# Shaping a minibinder for 2-haloacid dehalogenase

The target, 2-haloacid dehalogenase, is an enzyme that removes halogens from small organic acids. The site is mostly helical, with a short strand and loops alongside, and it mixes nonpolar patches with charged side chains, including several arginines.

Target sequence: MIDVLVLDVNETLTDMEPLRDGFEEVGLPRHGLDVWFAEILRDGFALTAVGEYVAFRDLAAGLLEERLVAAGIEPSDEKVTTVLSGFTRLPLHADVEPGLRRIHEAGIRIVTLTNGAAAMSENVFRNGGILPLLEHRLDVSVPRRWKPHPDAYRHAAEVCGVPVERMALAAVHPWDIDGAHRAGLQTAYVDRRRTPYPRTFSAPEILVPDFVELAEILQENAK

Starting 64-residue minibinder: SLLTAEEILEMMEKAREDGDIEMLQDLMDYLNDNMKDSDNREERKRLLSKVFNVLMDVGARSSQ

Folding the sequences together gives this model.
């Protein structure tokens, strides 16, 4: 039984494929998106591991500038914005709105917790029809520790005023499932990629293909 | 009719003063959808960058 569902944002709620258009527009290969996003997370995790903090936007911009230089392209604020502003226009996966509406109707509070910048997602949530369903839109700028550090999840618990045991994290990333588990949250893995779950991370308590299936499980549990 | 660059910048500064994230997003959508041709592409990119930076600044204040 949970009181609060905590949502990862990037890739979990959002379809990031349109960011490839921004890469192409600035002269970078479309497939560079995958490595760039992985490098942002790598550096965010690495800094957190040594007690340091840099915001998602700053890591994203710097790594993009490195890619531009490596490709022989003059970096500029305009090129960086071409790519980064794409985060403000991402579509939601089709299951997200109907799934979250059912979860909200079941009396479960819903918040987001992103390693990204919460401000980048407000328009995405508005245009996708879920903004009124979200009680809080959190990022890690207050705890200054990226997920999977336990302080990130504890921040969500503090803002919501509930113990971590009354919360569940929903995410597509096994590292986020593992971090939430270690922080004492319940866990729901949203298996969008249909790849084997890595044995190196704690297994999820709930495994679903999308938010419609998650809503069915959570509605049944709330009876 | 289409908004001029001056009108967009005035709306941006008003939104900055008001902390109006929704207006800043609307301006970004407008710039992406409606203010485009080969003669205006660099000006559109410049305006988009300005509006995006204001959005990030206003959003950061809201998170504090």
């Amino acid at each position: 039984m949970i009181d609060v569902l905590v949502l990862d944002v990037n890739e979990t709620l959002t379809d990031m494929e349109p960011l490839r258009d921004g890469f192409e527009e600035v002269g970078l290969p479309r497939h560079g998106l995958d490595v760039w996003f992985a490098e942002i997370l790598r550096d965010g995790f690495a800094l957190t591991a040594v007690g340091e903090y840099v915001a998602f936007r700053d890591l994203a911009a710097g790594l993009l500038e490195e890619r531009l230089v490596a490709a022989g392209i003059e970096p500029s604020d305009e090129k960086v914005t071409t790519v980064l502003s794409g985060f403000t226009r991402l579509p939601l996966h089709a299951d997200v709105e109907p799934g979250l509406r059912r979860i909200h109707e079941a009396g479960i509070r819903i918040v987001t917790l992103t390693n990204g910048a919460a401000a980048m997602s407000e328009n995405v949530f508005r245009n996708g029809g879920i903004l009124p369903l979200l009680e809080h839109r959190l990022d890690v700028s207050v705890p200054r520790r990226w997920k999977p550090h336990p302080d990130a999840y504890r921040h969500a618990a503090e803002v919501c005023g509930v113990p971590v045991e009354r919360m569940a994290l929903a995410a597509v990333h096994p590292w986020d499932i593992d971090g939430a588990h270690r922080a004492g949250l319940q866990t729901a893995y949203v298996d969008r990629r249909r790849t084997p779950y890595p044995r190196t991370f704690s297994a999820p308590e709930i495994l679903v293909p999308d938010f419609v299936e998650l809503a069915e499980i959570l509605q049944e549990n709330a009876k | 009719s289409l908004l001029t660059a001056e009108e967009i910048l005035e709306m941006m500064e008003k939104a900055r003063e008001d902390g109006d994230i929704e207006m800043l997003q609307d301006l970004m959508d407008y710039l992406n959808d409606n203010m485009k041709d080969s003669d205006n592409r660099e000006e559109r990119k410049r305006l988009l960058s300005k509006v995006f930076n204001v959005l990030m600044d206003v959003g950061a204040r809201s998170s504090q």

All structures and binding effects here are predictions, not measurements. The binder meets the target with its second and third helices. Each mutant is built from, and compared with, the best design so far, called the parent sequence.

## 1. Asp29→Leu

Is Asp29→Leu an improvement or a regression in predicted binding? A regression. Asp29, on helix 2, only grazes target Arg89 and Asn123, and the mutant has no reliable pose. Leucine may be a poor match for these polar neighbours.

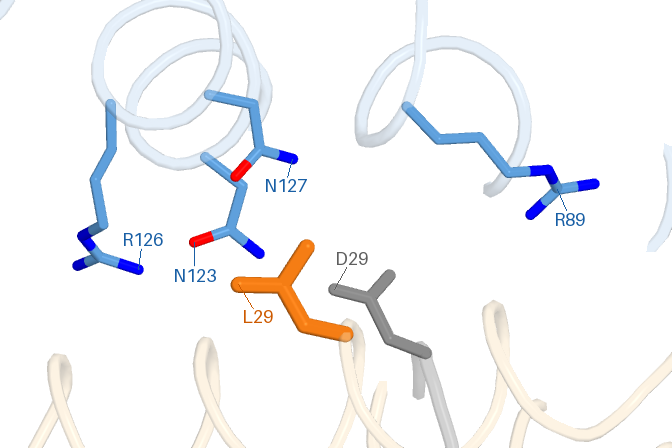
Asp29→Leu, with the old side chain gray, the new one orange and target residues, including Arg89 and Asn123, blue. In every panel, a dashed line is a polar contact in that particular model; the text counts only contacts that most of the models share.

## 2. Phe52→Asp and Leu55→Glu

Would Phe52→Asp with Leu55→Glu be worth keeping? No, predicted binding falls sharply. On helix 3, Phe52 rests against target Thr81, Leu84 and Ser85, while Leu55 brushes target Thr88. The mutant cannot be placed with confidence. Burying acidic groups here is probably costly, though the two effects cannot be separated.

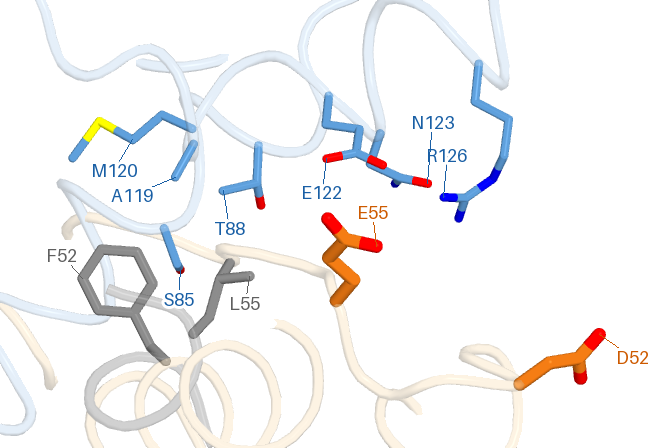
Phe52→Asp and Leu55→Glu laid onto the parent's pose, near target Ser85, Thr88 and Met120.

## 3. Phe52→Asn

Is the Phe52→Asn mutant a stronger binder? No, it is predicted to be far weaker. No dependable pose emerges. Even without a charge, small, polar asparagine seems unable to replace the ring's packing against target Thr81, Leu84 and Ser85.

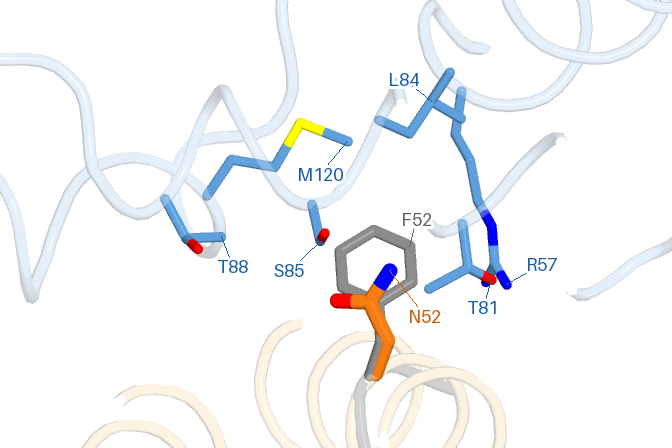
Phe52→Asn laid onto the parent's pose, near target Thr81, Leu84 and Ser85.

## 4. Ile21→Phe

Does Ile21→Phe help or hurt? Neither: predicted binding is on par, so isoleucine stays. On helix 2, Ile21 hardly reaches target Glu122, whereas phenylalanine lies against both that residue and target Ala119. The extra contact brings no evident benefit.

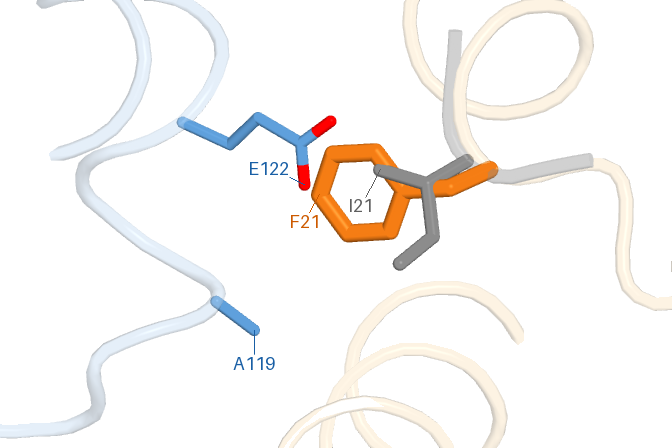
Ile21→Phe beside target Ala119 and Glu122.

## 5. Glu22→Ile and Met56→Arg

Are Glu22→Ile and Met56→Arg worth adopting together? No, computed binding drops steeply. Glu22, on helix 2, forms a salt bridge with target Arg126, and Met56, on helix 3, nestles against target Arg57 and Met120. The mutant's placement is uncertain. Isoleucine cannot make the bridge, and the new arginine may repel target Arg57, so either could contribute.

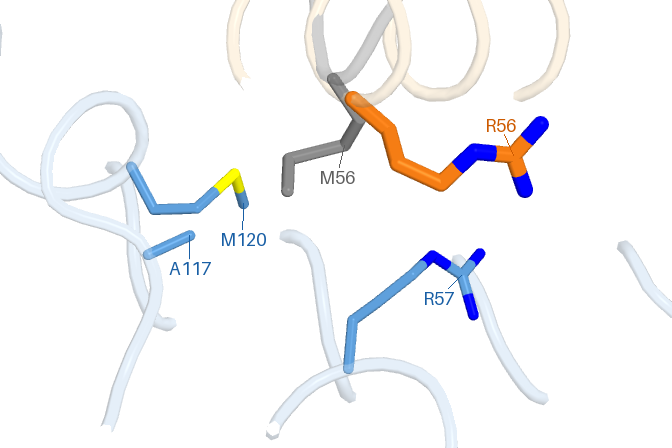
Met56→Arg beside target Arg57, Ala117 and Met120.

## 6. Phe52→Met

Does Phe52→Met make a stronger binder? No, the prediction is weaker, although the loss is smaller than with asparagine. The mutant lacks a convincing pose. Methionine keeps the nonpolar character, but its flexible chain may cover target Thr81, Leu84 and Ser85 less well than a flat ring.

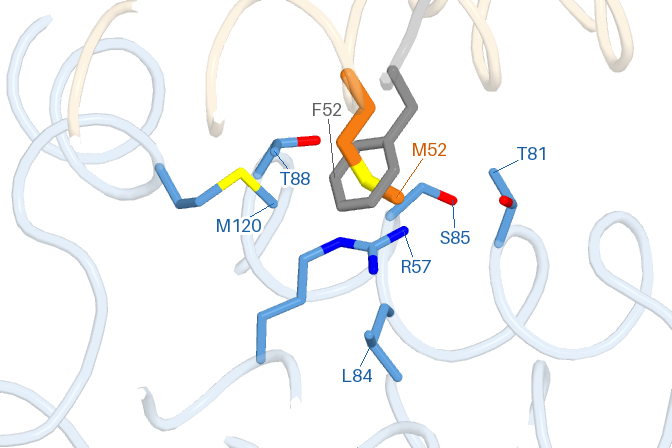
Phe52→Met beside target Thr81, Leu84 and Ser85.

## 7. Gln25→Trp

Is Gln25→Trp a step forward or back? Neither: modelled binding is about the same, and glutamine stays. Gln25, on helix 2, leans on target Asn123, and tryptophan adds contact with target Thr88.

Elsewhere, target Arg57 gains a salt bridge with binder Asp57 but loses its hydrogen bond to binder Asn53, and binder Arg41 loses its bridge to target Glu25. These changes may cancel out.

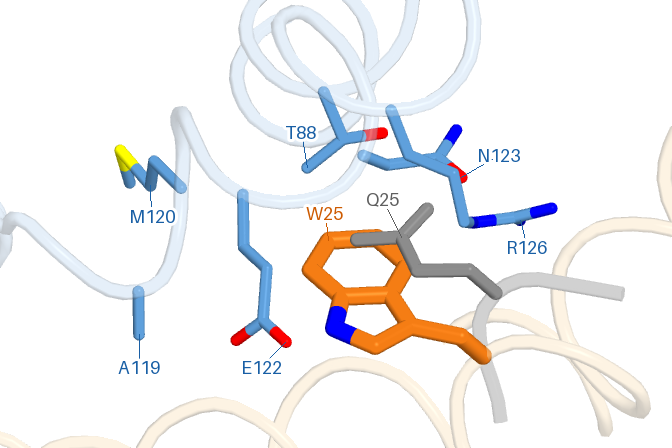
Gln25→Trp beside target Thr88 and Asn123.

## 8. Phe52→Gln

Would Phe52→Gln earn a place? No, predicted binding declines greatly. The ring's fit against target Thr81, Leu84 and Ser85 gives way to an uncertain pose. Glutamine is roughly methionine's size yet costs more, suggesting that this patch prefers a nonpolar partner.

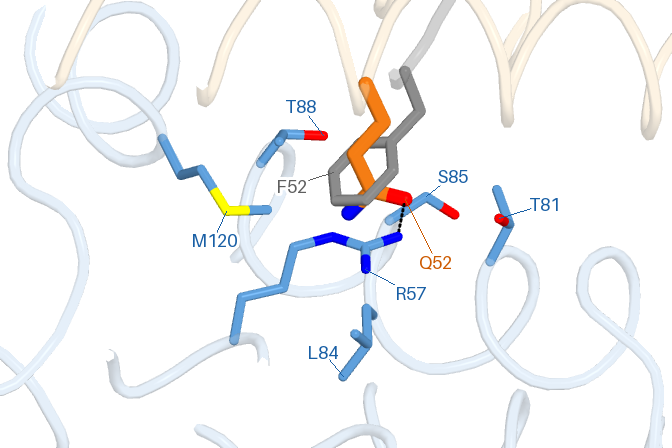
Phe52→Gln beside target Thr81, Leu84 and Ser85.

## 9. Ser63→Gln

Is the Ser63→Gln mutant a stronger binder? Yes, it is predicted to be far stronger, and it becomes the parent sequence. At the end of helix 3, serine only skims target Asp139, Ser141 and Val142. Glutamine hydrogen-bonds to the backbone of target Arg137 and Asp139 and lies against target Leu138 and Asp139. Its greater length probably brings the amide within reach of the strand's backbone.

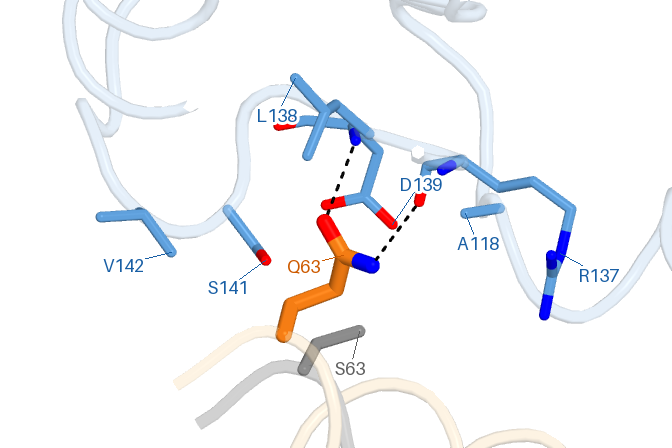
Ser63→Gln beside target Arg137, Leu138 and Asp139.

## 10. Asp29→Asn and Gln63→Arg

Is Asp29→Asn with Gln63→Arg an improvement or a regression? A large predicted regression. In the parent sequence, Asp29 hydrogen-bonds to target Asn123 and Gln63 holds the target strand, but the mutant has no trustworthy pose. Arginine's side chain cannot accept hydrogen bonds as glutamine's can, which may matter, as may the charge lost at position 29.

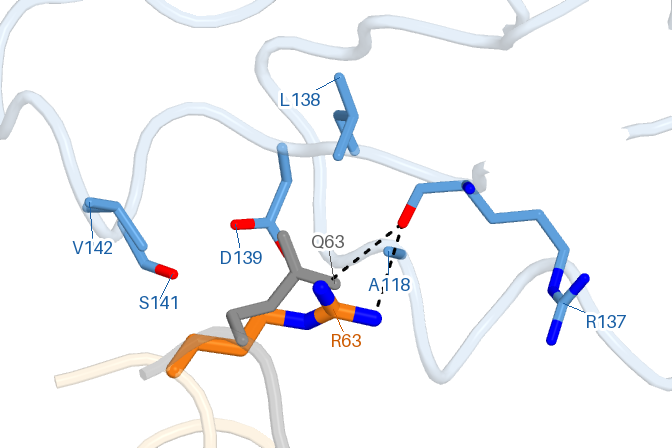
Gln63→Arg beside target Arg137, Leu138 and Asp139.

## 11. Glu22→Lys and Asn32→Phe

Would Glu22→Lys with Asn32→Phe be worth keeping? Yes, predicted binding improves, and both helix 2 substitutions join the parent sequence. Lysine rests against target Arg126, as glutamate does. Phenylalanine keeps asparagine's contact with target Arg89 and adds target Ser85.

Nearby, binder Ile21 settles against target Glu122, and binder Gln25 gains packing and a hydrogen bond with target Thr88. The helix may sit more snugly, but neither substitution can take sole credit.

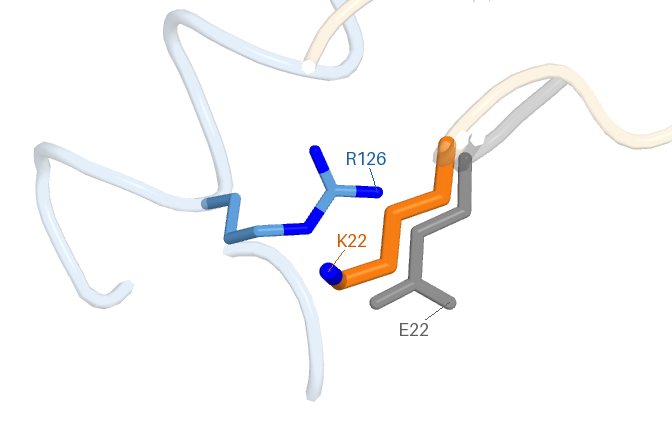
Glu22→Lys beside target Arg126.

## 12. Phe32→Leu

Does Phe32→Leu make a stronger binder? Yes, computed binding is stronger, and leucine is carried forward. It stays against target Arg89 but gives up the ring's packing with target Ser85, so the contacts do not explain the gain. Leucine may simply fit better along arginine's hydrocarbon stem.

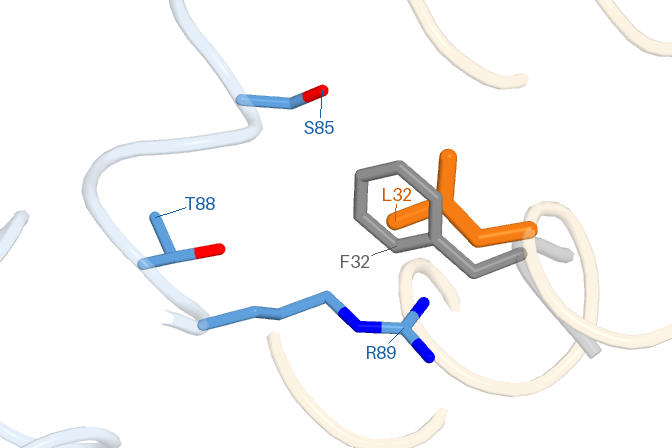
Phe32→Leu beside target Ser85, Thr88 and Arg89.

## 13. Gln63→Val

Is Gln63→Val a gain or a loss for binding? A predicted loss. Valine still touches target Asp139, but its short, nonpolar side chain loses target Leu138 and the hydrogen bonds to the strand. That likely outweighs a new contact between binder Leu55 and target Ala119.

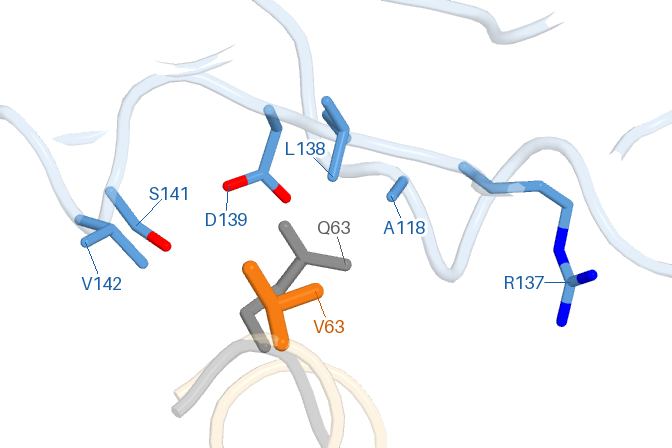
Gln63→Val beside target Arg137, Leu138 and Asp139.

## 14. Lys22→Glu and Leu48→Gly

Should Lys22→Glu and Leu48→Gly be adopted? No, modelled binding falls a long way. Position 22 stays against target Arg126, but on helix 3, glycine retains little of leucine's contact with target Thr81.

Binder Met28 also loses target Ser85, while binder Leu32 and Asp33 lose their packing and salt bridge, respectively, with target Arg89. Glycine may loosen the helices, although its effect is not isolated from the charge reversal.

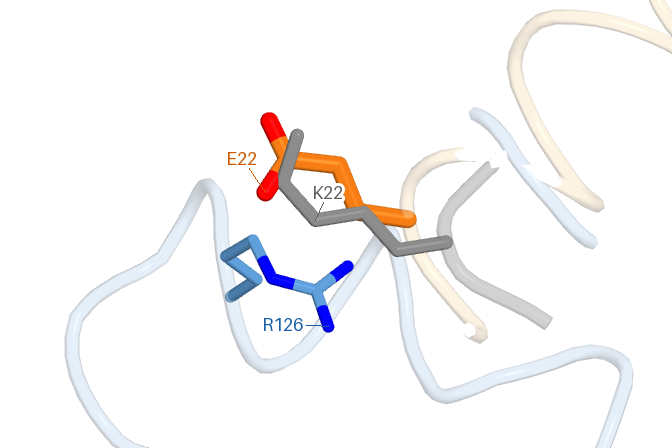
Lys22→Glu beside target Arg126.

## 15. Asp33→Tyr

Is the Asp33→Tyr mutant a stronger binder? No, it is expected to be weaker. Asp33, on helix 2, forms a salt bridge with target Arg89, which tyrosine scarcely reaches. Binder Asp29 loses its own bridge to that arginine, while binder Leu55 picks up target Ala119. The lost charge pairing probably dominates.

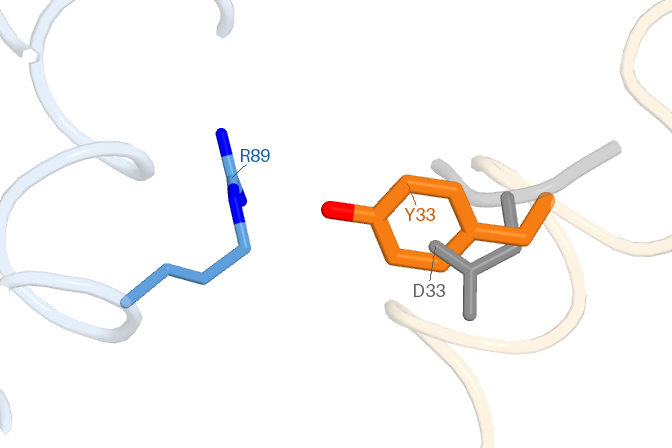
Asp33→Tyr beside target Arg89.

## What this target wants

The best design is mutant 12, which carries Glu22→Lys, Asn32→Leu and Ser63→Gln. It is predicted to bind far better than the starting design, with a confidently modelled interface.

Final sequence: SLLTAEEILEMMEKAREDGDIKMLQDLMDYLLDNMKDSDNREERKRLLSKVFNVLMDVGARSQQ

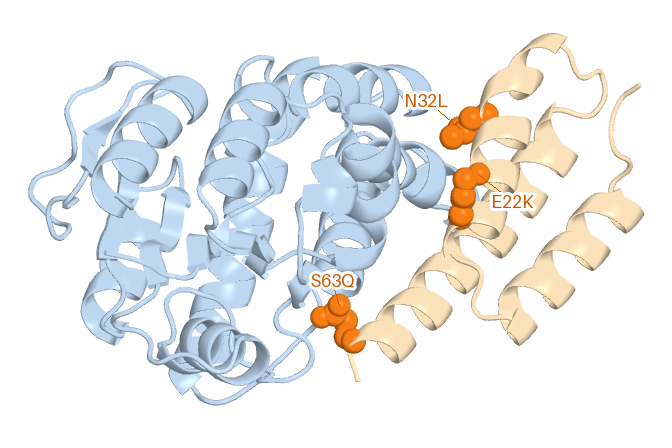
The final complex, with the target pale blue, the binder pale orange and side chains that differ from the start as orange spheres.

On helix 3, the predictions favor phenylalanine at position 52, covering target Thr81, Leu84, Ser85 and Met120, and glutamine at 63, hydrogen-bonding to the target strand. Nonpolar Leu48 and Met56 appear to support this face, though both are changed only in double mutants.

On helix 2, they favor surrounding target Arg89 with leucine at 32 and aspartates at 29 and 33. Lys22 belongs to the best design, but its own contribution is unresolved.

Larger aromatic side chains at 21 or 25 bring no clear predicted gain. The substitutions to avoid are those that put a polar side chain, or even methionine, at 52, remove the amide at 63, or trade the acids beside target Arg89 for bulky, uncharged residues.